The starting design is a helical minibinder of 93 residues, set against a YggU-like protein from Pleosporineae. Every structure and outcome here is computed, so "stronger" and "weaker" describe predicted interface quality that no experiment has checked.

Target sequence: MSTPAIRFVAARGPKGQTLATIQLLCHVKPGVSANREGIGSVSDELIQVCVAAQAREGEANKAVREVIADALKVPKSDVDIAKGMKSREKAVAVNLTNTIGTPEEEVE

Starting design: SDKKAFLRLMRLAVKEIEDEEKREFLEEMLDMYEKASEEEVEEVLERVKRKLKSPEFKKILRESKDPIIEAQFQFLIRVLLAFLEWMVRRRRQ

Folding the sequences together gives this model.
Amino acid sequence: MSTPAIRFVAARGPKGQTLATIQLLCHVKPGVSANREGIGSVSDELIQVCVAAQAREGEANKAVREVIADALKVPKSDVDIAKGMKSREKAVAVNLTNTIGTPEEEVE
Amino acid sequence: SDKKAFLRLMRLAVKEIEDEEKREFLEEMLDMYEKASEEEVEEVLERVKRKLKSPEFKKILRESKDPIIEAQFQFLIRVLLAFLEWMVRRRRQ
Repeated sequence: MSTPAIRFVAARGPKGQTLATIQLLCHVKPGVSANREGIGSVSDELIQVCVAAQAREGEANKAVREVIADALKVPKSDVDIAKGMKSREKAVAVNLTNTIGTPEEEVE
Repeated sequence: SDKKAFLRLMRLAVKEIEDEEKREFLEEMLDMYEKASEEEVEEVLERVKRKLKSPEFKKILRESKDPIIEAQFQFLIRVLLAFLEWMVRRRRQ
């Protein structure tokens, strides 16, 4: 059995509230032309993410966050690189909490 | 295309929801979009909105017992709506 490209991951916050993320297993293809940035191939096990940024870790990570945020139409601030900061194989985490509900002390 | 990549991503995510009725509801909406032409995207958006007001949808929410699974379900619905709205705006330009 292989790990699926997309998984839901849940945790409980300090006040017992549900904190939820979706995790995407991405393979980054850097150095594409700007008009080819985006989601490339999608398989059961891997999501190819094409970015114009070179393979420098900071630039690639920022570009990957932007591609994923745009594809899902969520704020960039809800998208983080959870694992693989220095690798082409990255686990990208998208925070669902702000999308579905407000933490007890936040106001929309 | 943006549509094909989006639908593939969504179907992968929907498969991970551990609730058959929620999966089937989402798959029905994805099928609706997949079968539509680009000229029909406004109609698809309106049909999706109608399904979200339907007795079927309301029943699914009333009977939802796992807050994590419900959060997953509602998140994917939001993503679908946002993407369709973006496609509609792009077509109007």

The binder rests on the target mainly through its first and fifth helices. In the first, Ala5, Leu9, Leu12 and Ala13 lie against a hydrophobic patch formed by the target's Ile6, Ile39, Val42 and Ile47. At its edge, the binder's Arg8 hydrogen-bonds to the backbone of target Val42, and its Lys15 forms a salt bridge with target Asp44. The binder's Glu16, Ile17, Gln72 and Leu76 gather around target Phe8. Farther along the fifth helix, Phe75 meets the target's Ile22 and Leu96, Arg78 lies on its Thr99, and Phe83 and Trp86 flank its Lys73.

The first variant combines L9Y and F83R, and the predicted loss is large. The binder no longer has a reliable pose, so there are no new contacts to read. Tyrosine may be too bulky where the binder's Leu9 met target Ile47, and arginine puts a positive charge where Phe83 lay against target Lys73. Either could be responsible, and neither is kept.

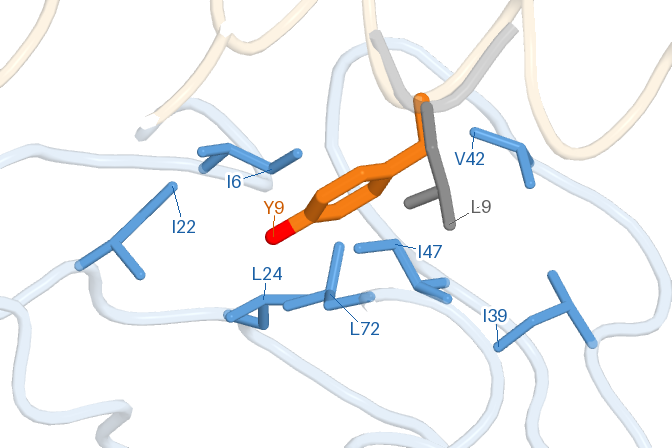
L9Y with the variant laid onto the earlier pose, showing the old side chain in gray, the new one in orange and target residues, including Ile6, Val42 and Ile47, in blue. Throughout, dashed lines are the polar contacts of just the one model drawn; the text goes by what most predictions agree on, which may be fewer bonds.

L9I on its own is expected to give a much stronger binder. Leucine at this first-helix position touched target Ile47, whereas isoleucine reaches the target's Ile6, Ile39 and Val42. The two side chains have the same size, but isoleucine branches closer to the backbone, which seems to suit these strand residues better. Although the binder's Ile68 gives up its contacts with target Ala10 and Thr18, this variant becomes the working design.

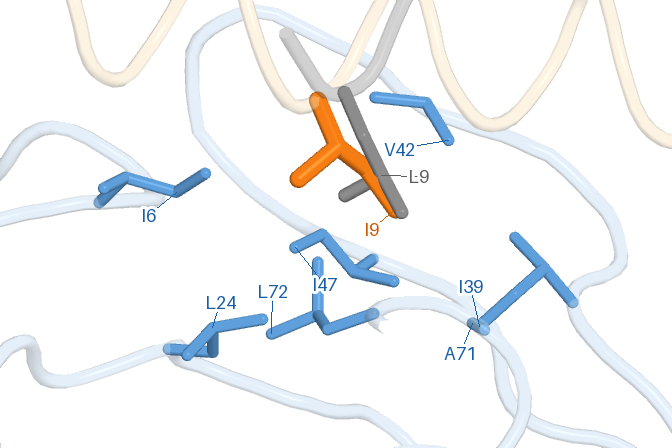
L9I among the target's Ile6, Ile39, Val42 and Ile47.

With A13L and F57Y together, the variant comes out far behind in the prediction. The binder's Ala13 only grazes the target's Ile6, Phe8 and Ile22, while leucine presses on all of them and on Arg7. The pose shifts, the salt bridge to target Asp44 passes from the binder's Lys15 to Arg8, and its Ile17 leaves target Phe8. Position 57, in the fourth helix, makes no lasting contact with either side chain. Crowding at 13 is therefore plausible, though unproven, and the pair is dropped.

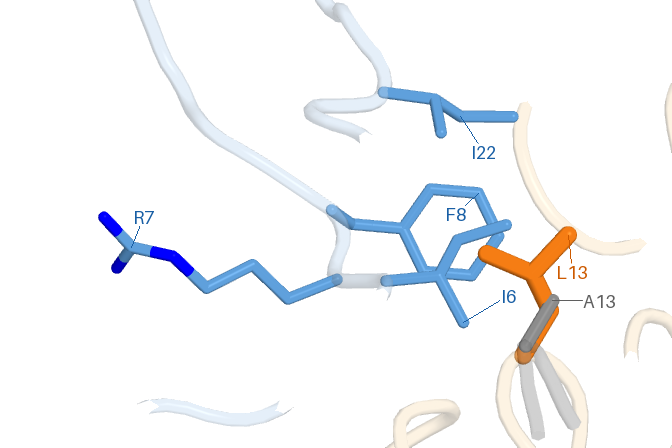
A13L beside the target's Ile6, Arg7, Phe8 and Ile22.

E16Y is predicted to diminish binding sharply. At the end of the binder's first helix, tyrosine lies against target Pro4 and Phe8 just as glutamate did, and the binder's Ile68 even regains its earlier partners. The contacts do not explain the loss. Glu16 stays.

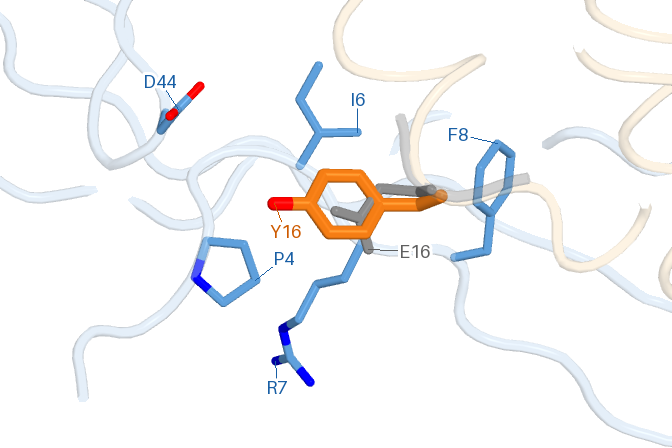
E16Y with the target's Pro4, Ile6, Arg7, Phe8 and Asp44.

Pairing A5S with A13L is expected to reduce affinity greatly. Serine keeps the contact that the binder's Ala5 made with target Ile39, but brings a hydroxyl to a hydrophobic partner. Leu13 again pushes against the target's Ile6, Phe8 and Ile22. Around them, the binder loses the hydrogen bond from Arg8 to target Val42 and the contacts of Leu12 with target Asp44 and Ile17 with target Phe8. The first helix appears less well seated, and both substitutions are discarded.

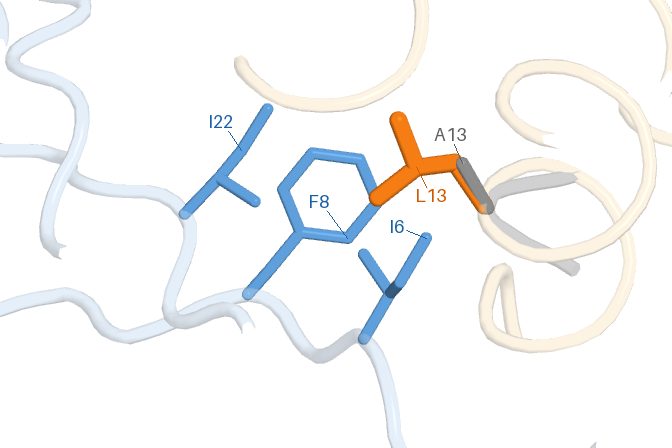
A13L next to the target's Ile6, Phe8 and Ile22.

R78L, in the fifth helix, brings a predicted loss. Arginine lay along Thr99 in a target loop, but the leucine turns up beside target Val42 and Ser43 because the binder adopts a different pose. A long side chain with a polar tip may help hold this helix by the loop, so Arg78 remains in the working design.

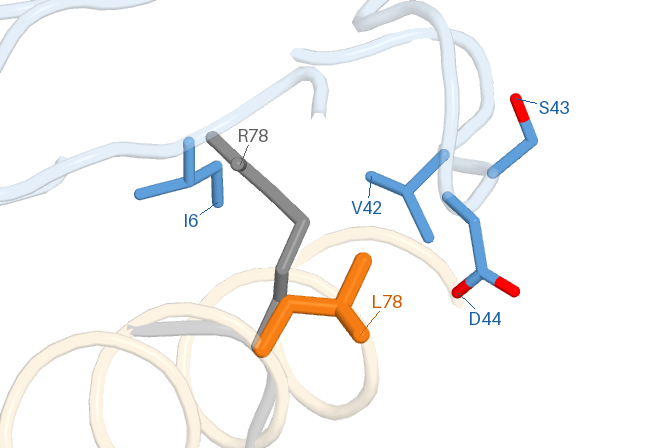
R78L with the old binder laid onto the new pose, near the target's Ile6, Val42, Ser43 and Asp44.

The L12D variant is expected to be a far weaker binder. The binder's Leu12 sits against target Ile6 and Asp44, and with aspartate there the prediction finds no dependable pose. The likely cost is twofold: Ile6 loses its hydrophobic cover, and a negative charge arrives next to the negative Asp44. Leucine is retained.

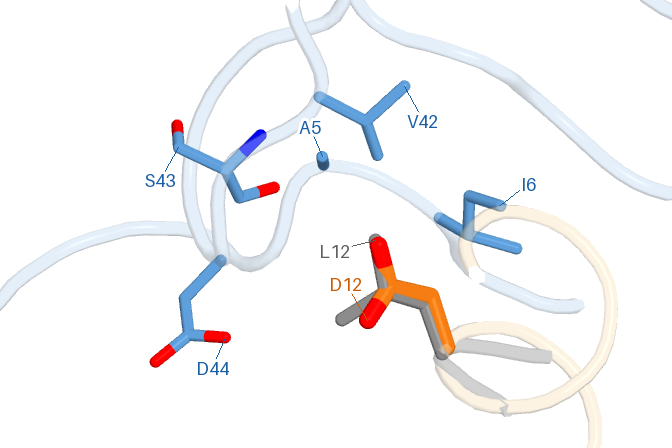
L12D with the variant laid onto the earlier pose, beside the target's Ile6, Val42, Ser43 and Asp44.

F57Y and R78K together yield a predicted gain. The binder's Phe57 had no stable partner, but tyrosine's added hydroxyl allows a hydrogen bond to target Glu104. Lys78 keeps the contact that arginine made with target Thr99, adds Thr102, Pro103 and Glu106, and hydrogen-bonds to the backbone of Gly101. The binder's Leu81 also reaches target Val107. Both new side chains engage the region where the target's loop runs into a helix, so the credit cannot be divided, and both enter the working design.

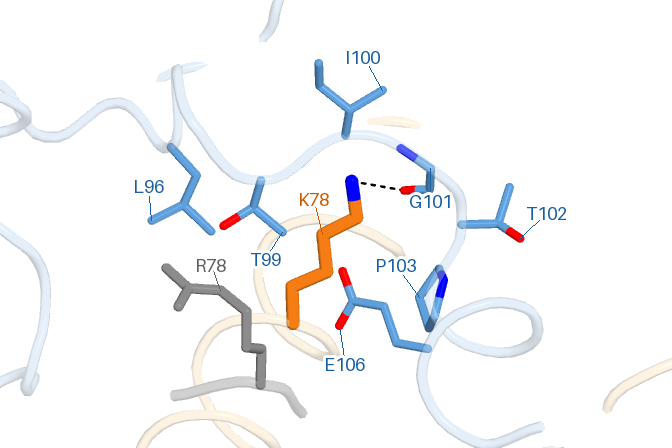
R78K along the target's Thr99, Gly101, Thr102, Pro103 and Glu106.

W86H is predicted to boost binding. Late in the binder's fifth helix, histidine rests against target Lys73 as tryptophan did, and elsewhere the binder's Phe75 loses touch with target Asn95. A smaller, more polar ring may be more comfortable beside a lysine, but the contacts offer no clear reason for the gain. His86 is carried forward.

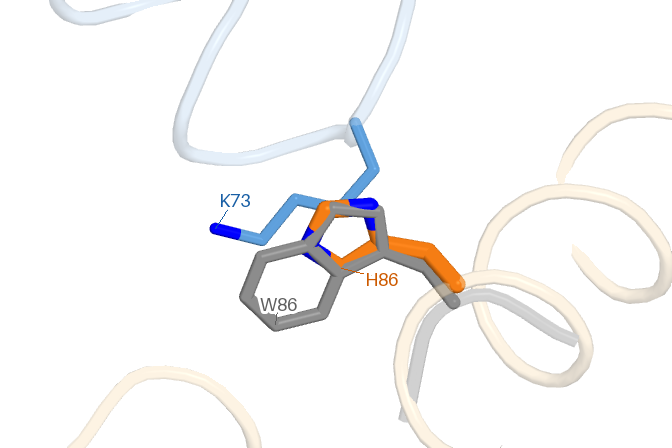
W86H beside the target's Lys73.

A71G comes out behind in the prediction. The methyl group of the binder's Ala71 sits against Thr18 and Leu19 on a target strand, whereas glycine merely brushes target Ala20. The binder's Lys78 also slips off target Thr99, and a new hydrogen bond from its Lys53 to the backbone of target Glu108 does not compensate. Glycine removes packing and tends to loosen helices, and both effects may count here. Ala71 stays.

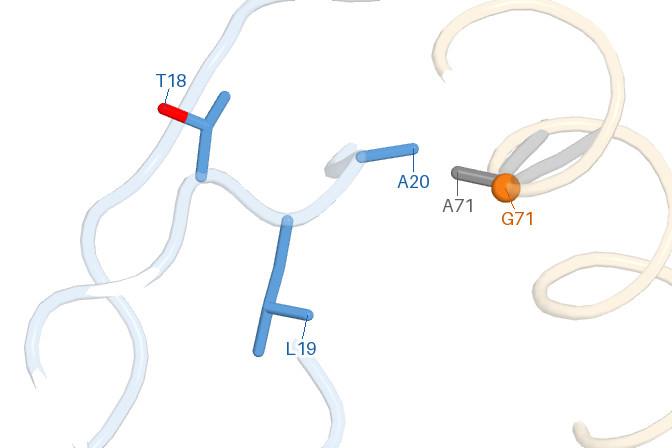
A71G facing the target's Thr18, Leu19 and Ala20.

A13L combined with E18K is expected to weaken binding considerably. Position 18, in a binder loop, has no consistent target contact as glutamate or lysine. Leu13 extends alanine's contact with target Ile6 to Phe8 and Ile22. Meanwhile, at the start of the helix, the binder's Asp2 loses a salt bridge to target Lys73 and its Phe6 leaves target Leu72. The pair is rejected. Leu13 has now accompanied large predicted losses with three different partners, which casts suspicion on it without isolating it.

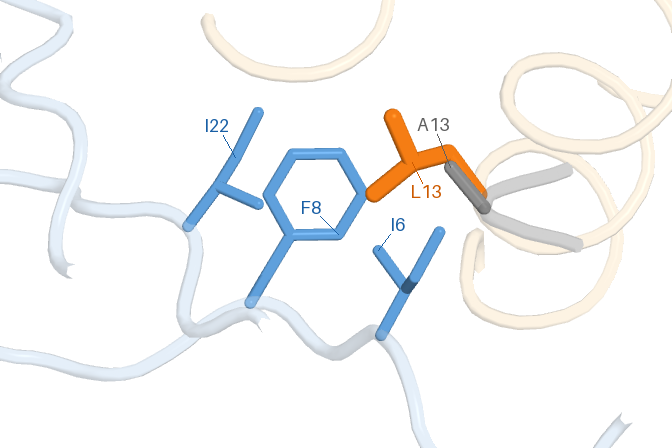
A13L against the target's Ile6, Phe8 and Ile22.

For L52T with L76N, the prediction is a heavy loss. The binder's Leu52, in the third helix, only skims the target's Pro103, Glu104 and Val107, while its Leu76 lies against target Phe8. Neither polar replacement holds a contact, and the binder takes up another pose. Removing a hydrophobic partner from Phe8 may matter, but the substitutions could also disturb the binder's own packing. Both leucines are kept.

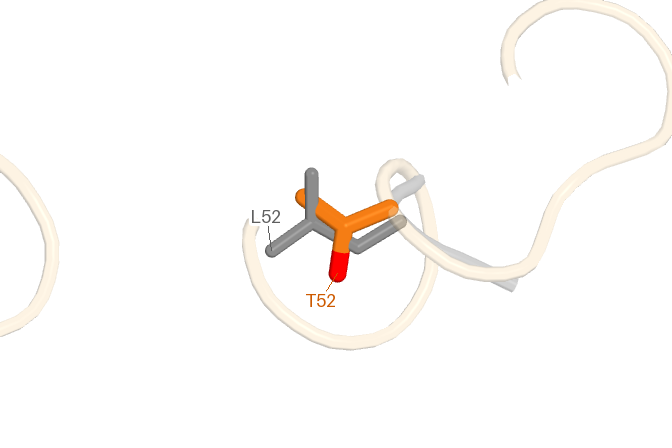
L52T with the old binder laid onto the new pose, where no target residue is close enough to be drawn.

L12I leaves predicted binding essentially unchanged. Isoleucine retains the contacts with target Ile6 and Asp44 and gives up those with Val42 and Ser43, while the binder's Ile9 picks up Val42. Taken with the aspartate result, this suggests that hydrophobic character matters more than exact shape at position 12. The working design keeps leucine.

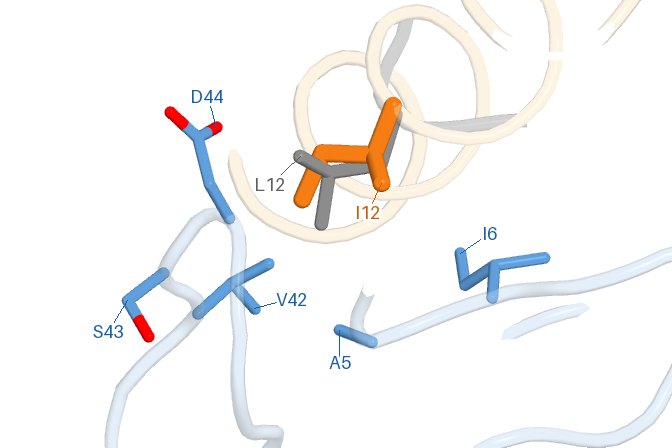
L12I near the target's Ile6, Val42, Ser43 and Asp44.

A13I, made alone, is expected to give a weaker binder. Like leucine, isoleucine reaches beyond target Ile6 to Phe8 and Ile22. The pose shifts, the binder's Glu16 moves from target Pro4 to Ile6, and its Asp2 loses the salt bridge with target Lys73. This variant isolates position 13 and suggests that a large side chain there displaces the helix, even as it touches more of the target. Ala13 is retained.

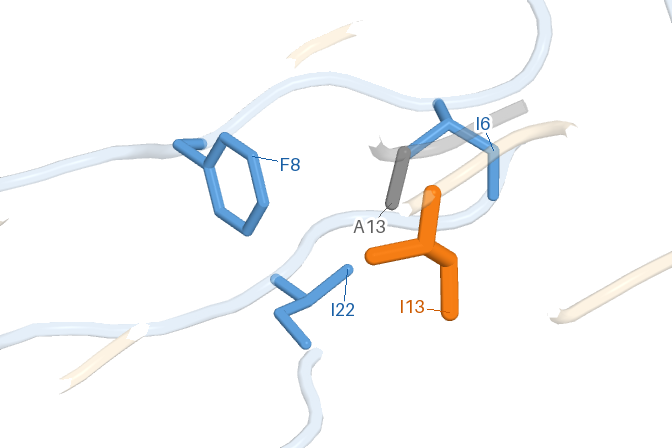
A13I among the target's Ile6, Phe8 and Ile22.

I9V with F83I is predicted to diminish binding. Valine, one carbon smaller than the binder's Ile9, still touches target Ile6 but exchanges Ile39 for Val42. Isoleucine at 83 keeps target Lys73 but loses the contact that phenylalanine made with target Leu72. The binder's Phe6 also leaves Leu72, though its Val79 moves in. Either smaller side chain may fill its space less well, and neither is adopted.

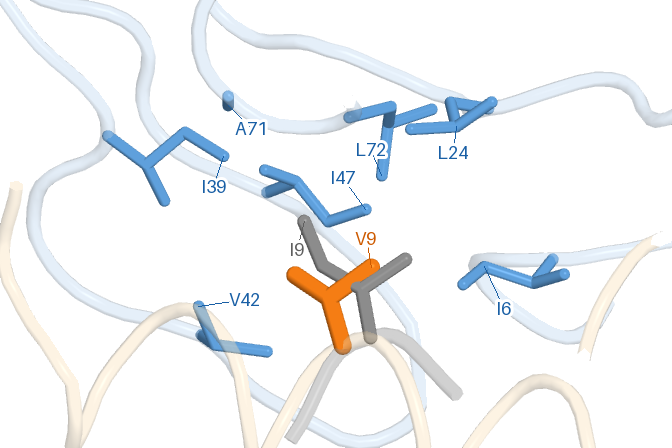
I9V surrounded by the target's Ile6, Ile39, Val42 and Ile47.

The variant carrying I17F and Q74S falls well behind in the prediction. Phenylalanine in the binder's loop still meets target Phe8, and serine in the fifth helix still meets target Pro103. Elsewhere, the binder's Asp2 parts from target Lys73 and its Ala71 from target Thr18. These changes hint at a reseating but do not account for so large a loss. Ile17 and Gln74 stay.

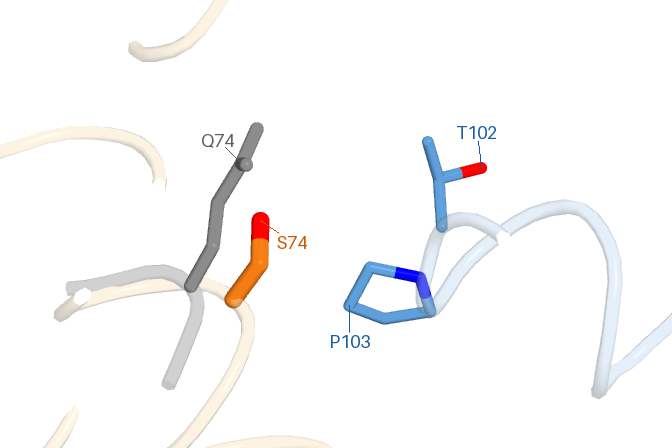
Q74S beside the target's Thr102 and Pro103.

Q72L together with K78R is expected to reduce affinity substantially. The binder's Gln72 touches target Phe8, and leucine adds the target's Ile22 and Leu96. Arginine at 78 keeps the hydrogen bond to the backbone of target Thr99 but loses lysine's bond to Gly101 and its contact with Pro103. The binder's Asp2 and Phe6 also lose their partners. The result is consistent with lysine fitting this loop better, although Leu72 could equally be the cause, and neither substitution is kept.

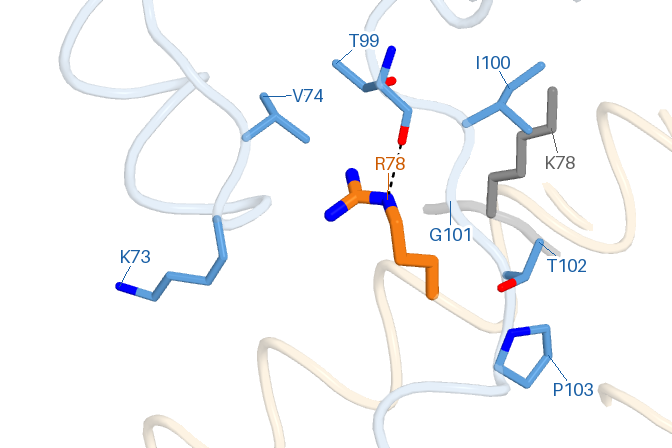
K78R by the target's Thr99, Gly101 and Pro103.

The best design overall carries L9I, F57Y, R78K and W86H. It is expected to be a much stronger binder than the starting design, and its interface is predicted with confidence.

Final design: SDKKAFLRIMRLAVKEIEDEEKREFLEEMLDMYEKASEEEVEEVLERVKRKLKSPEYKKILRESKDPIIEAQFQFLIKVLLAFLEHMVRRRRQ

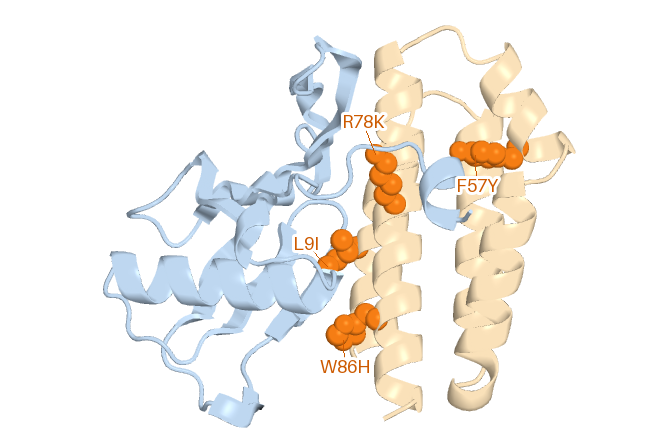
The final complex, with the target in pale blue, the binder in pale orange and the side chains that differ from the start as orange spheres.

On this target, the predictions favor a close hydrophobic fit between the binder's first helix and the strand residues Ile6, Ile39 and Val42. That means isoleucine at binder position 9, leucine or isoleucine at 12, and a small alanine at 13, with Arg8 and Lys15 supplying polar contacts at the edge. Around target Phe8, the favored design keeps the binder's Glu16, Ile17, Gln72 and Leu76.

Along the binder's fifth helix, the predictions favor alanine at 71 against target Thr18 and Leu19, and histidine over tryptophan at 86 beside target Lys73. Phe75, never varied, lies against the target's strands, and Phe83 covers its Leu72 and Lys73. The binder's Lys78 and Tyr57 are favored as a pair, offering hydrogen bonds to the target's loop backbone and to its Glu104.

The substitutions to avoid, by these predictions, are a negative charge at binder position 12, bulk at 13, tyrosine at 16, glycine at 71 and leucine at 78. A side chain that touches more of this target is not necessarily favored, especially when its neighbors lose their contacts to make room for it.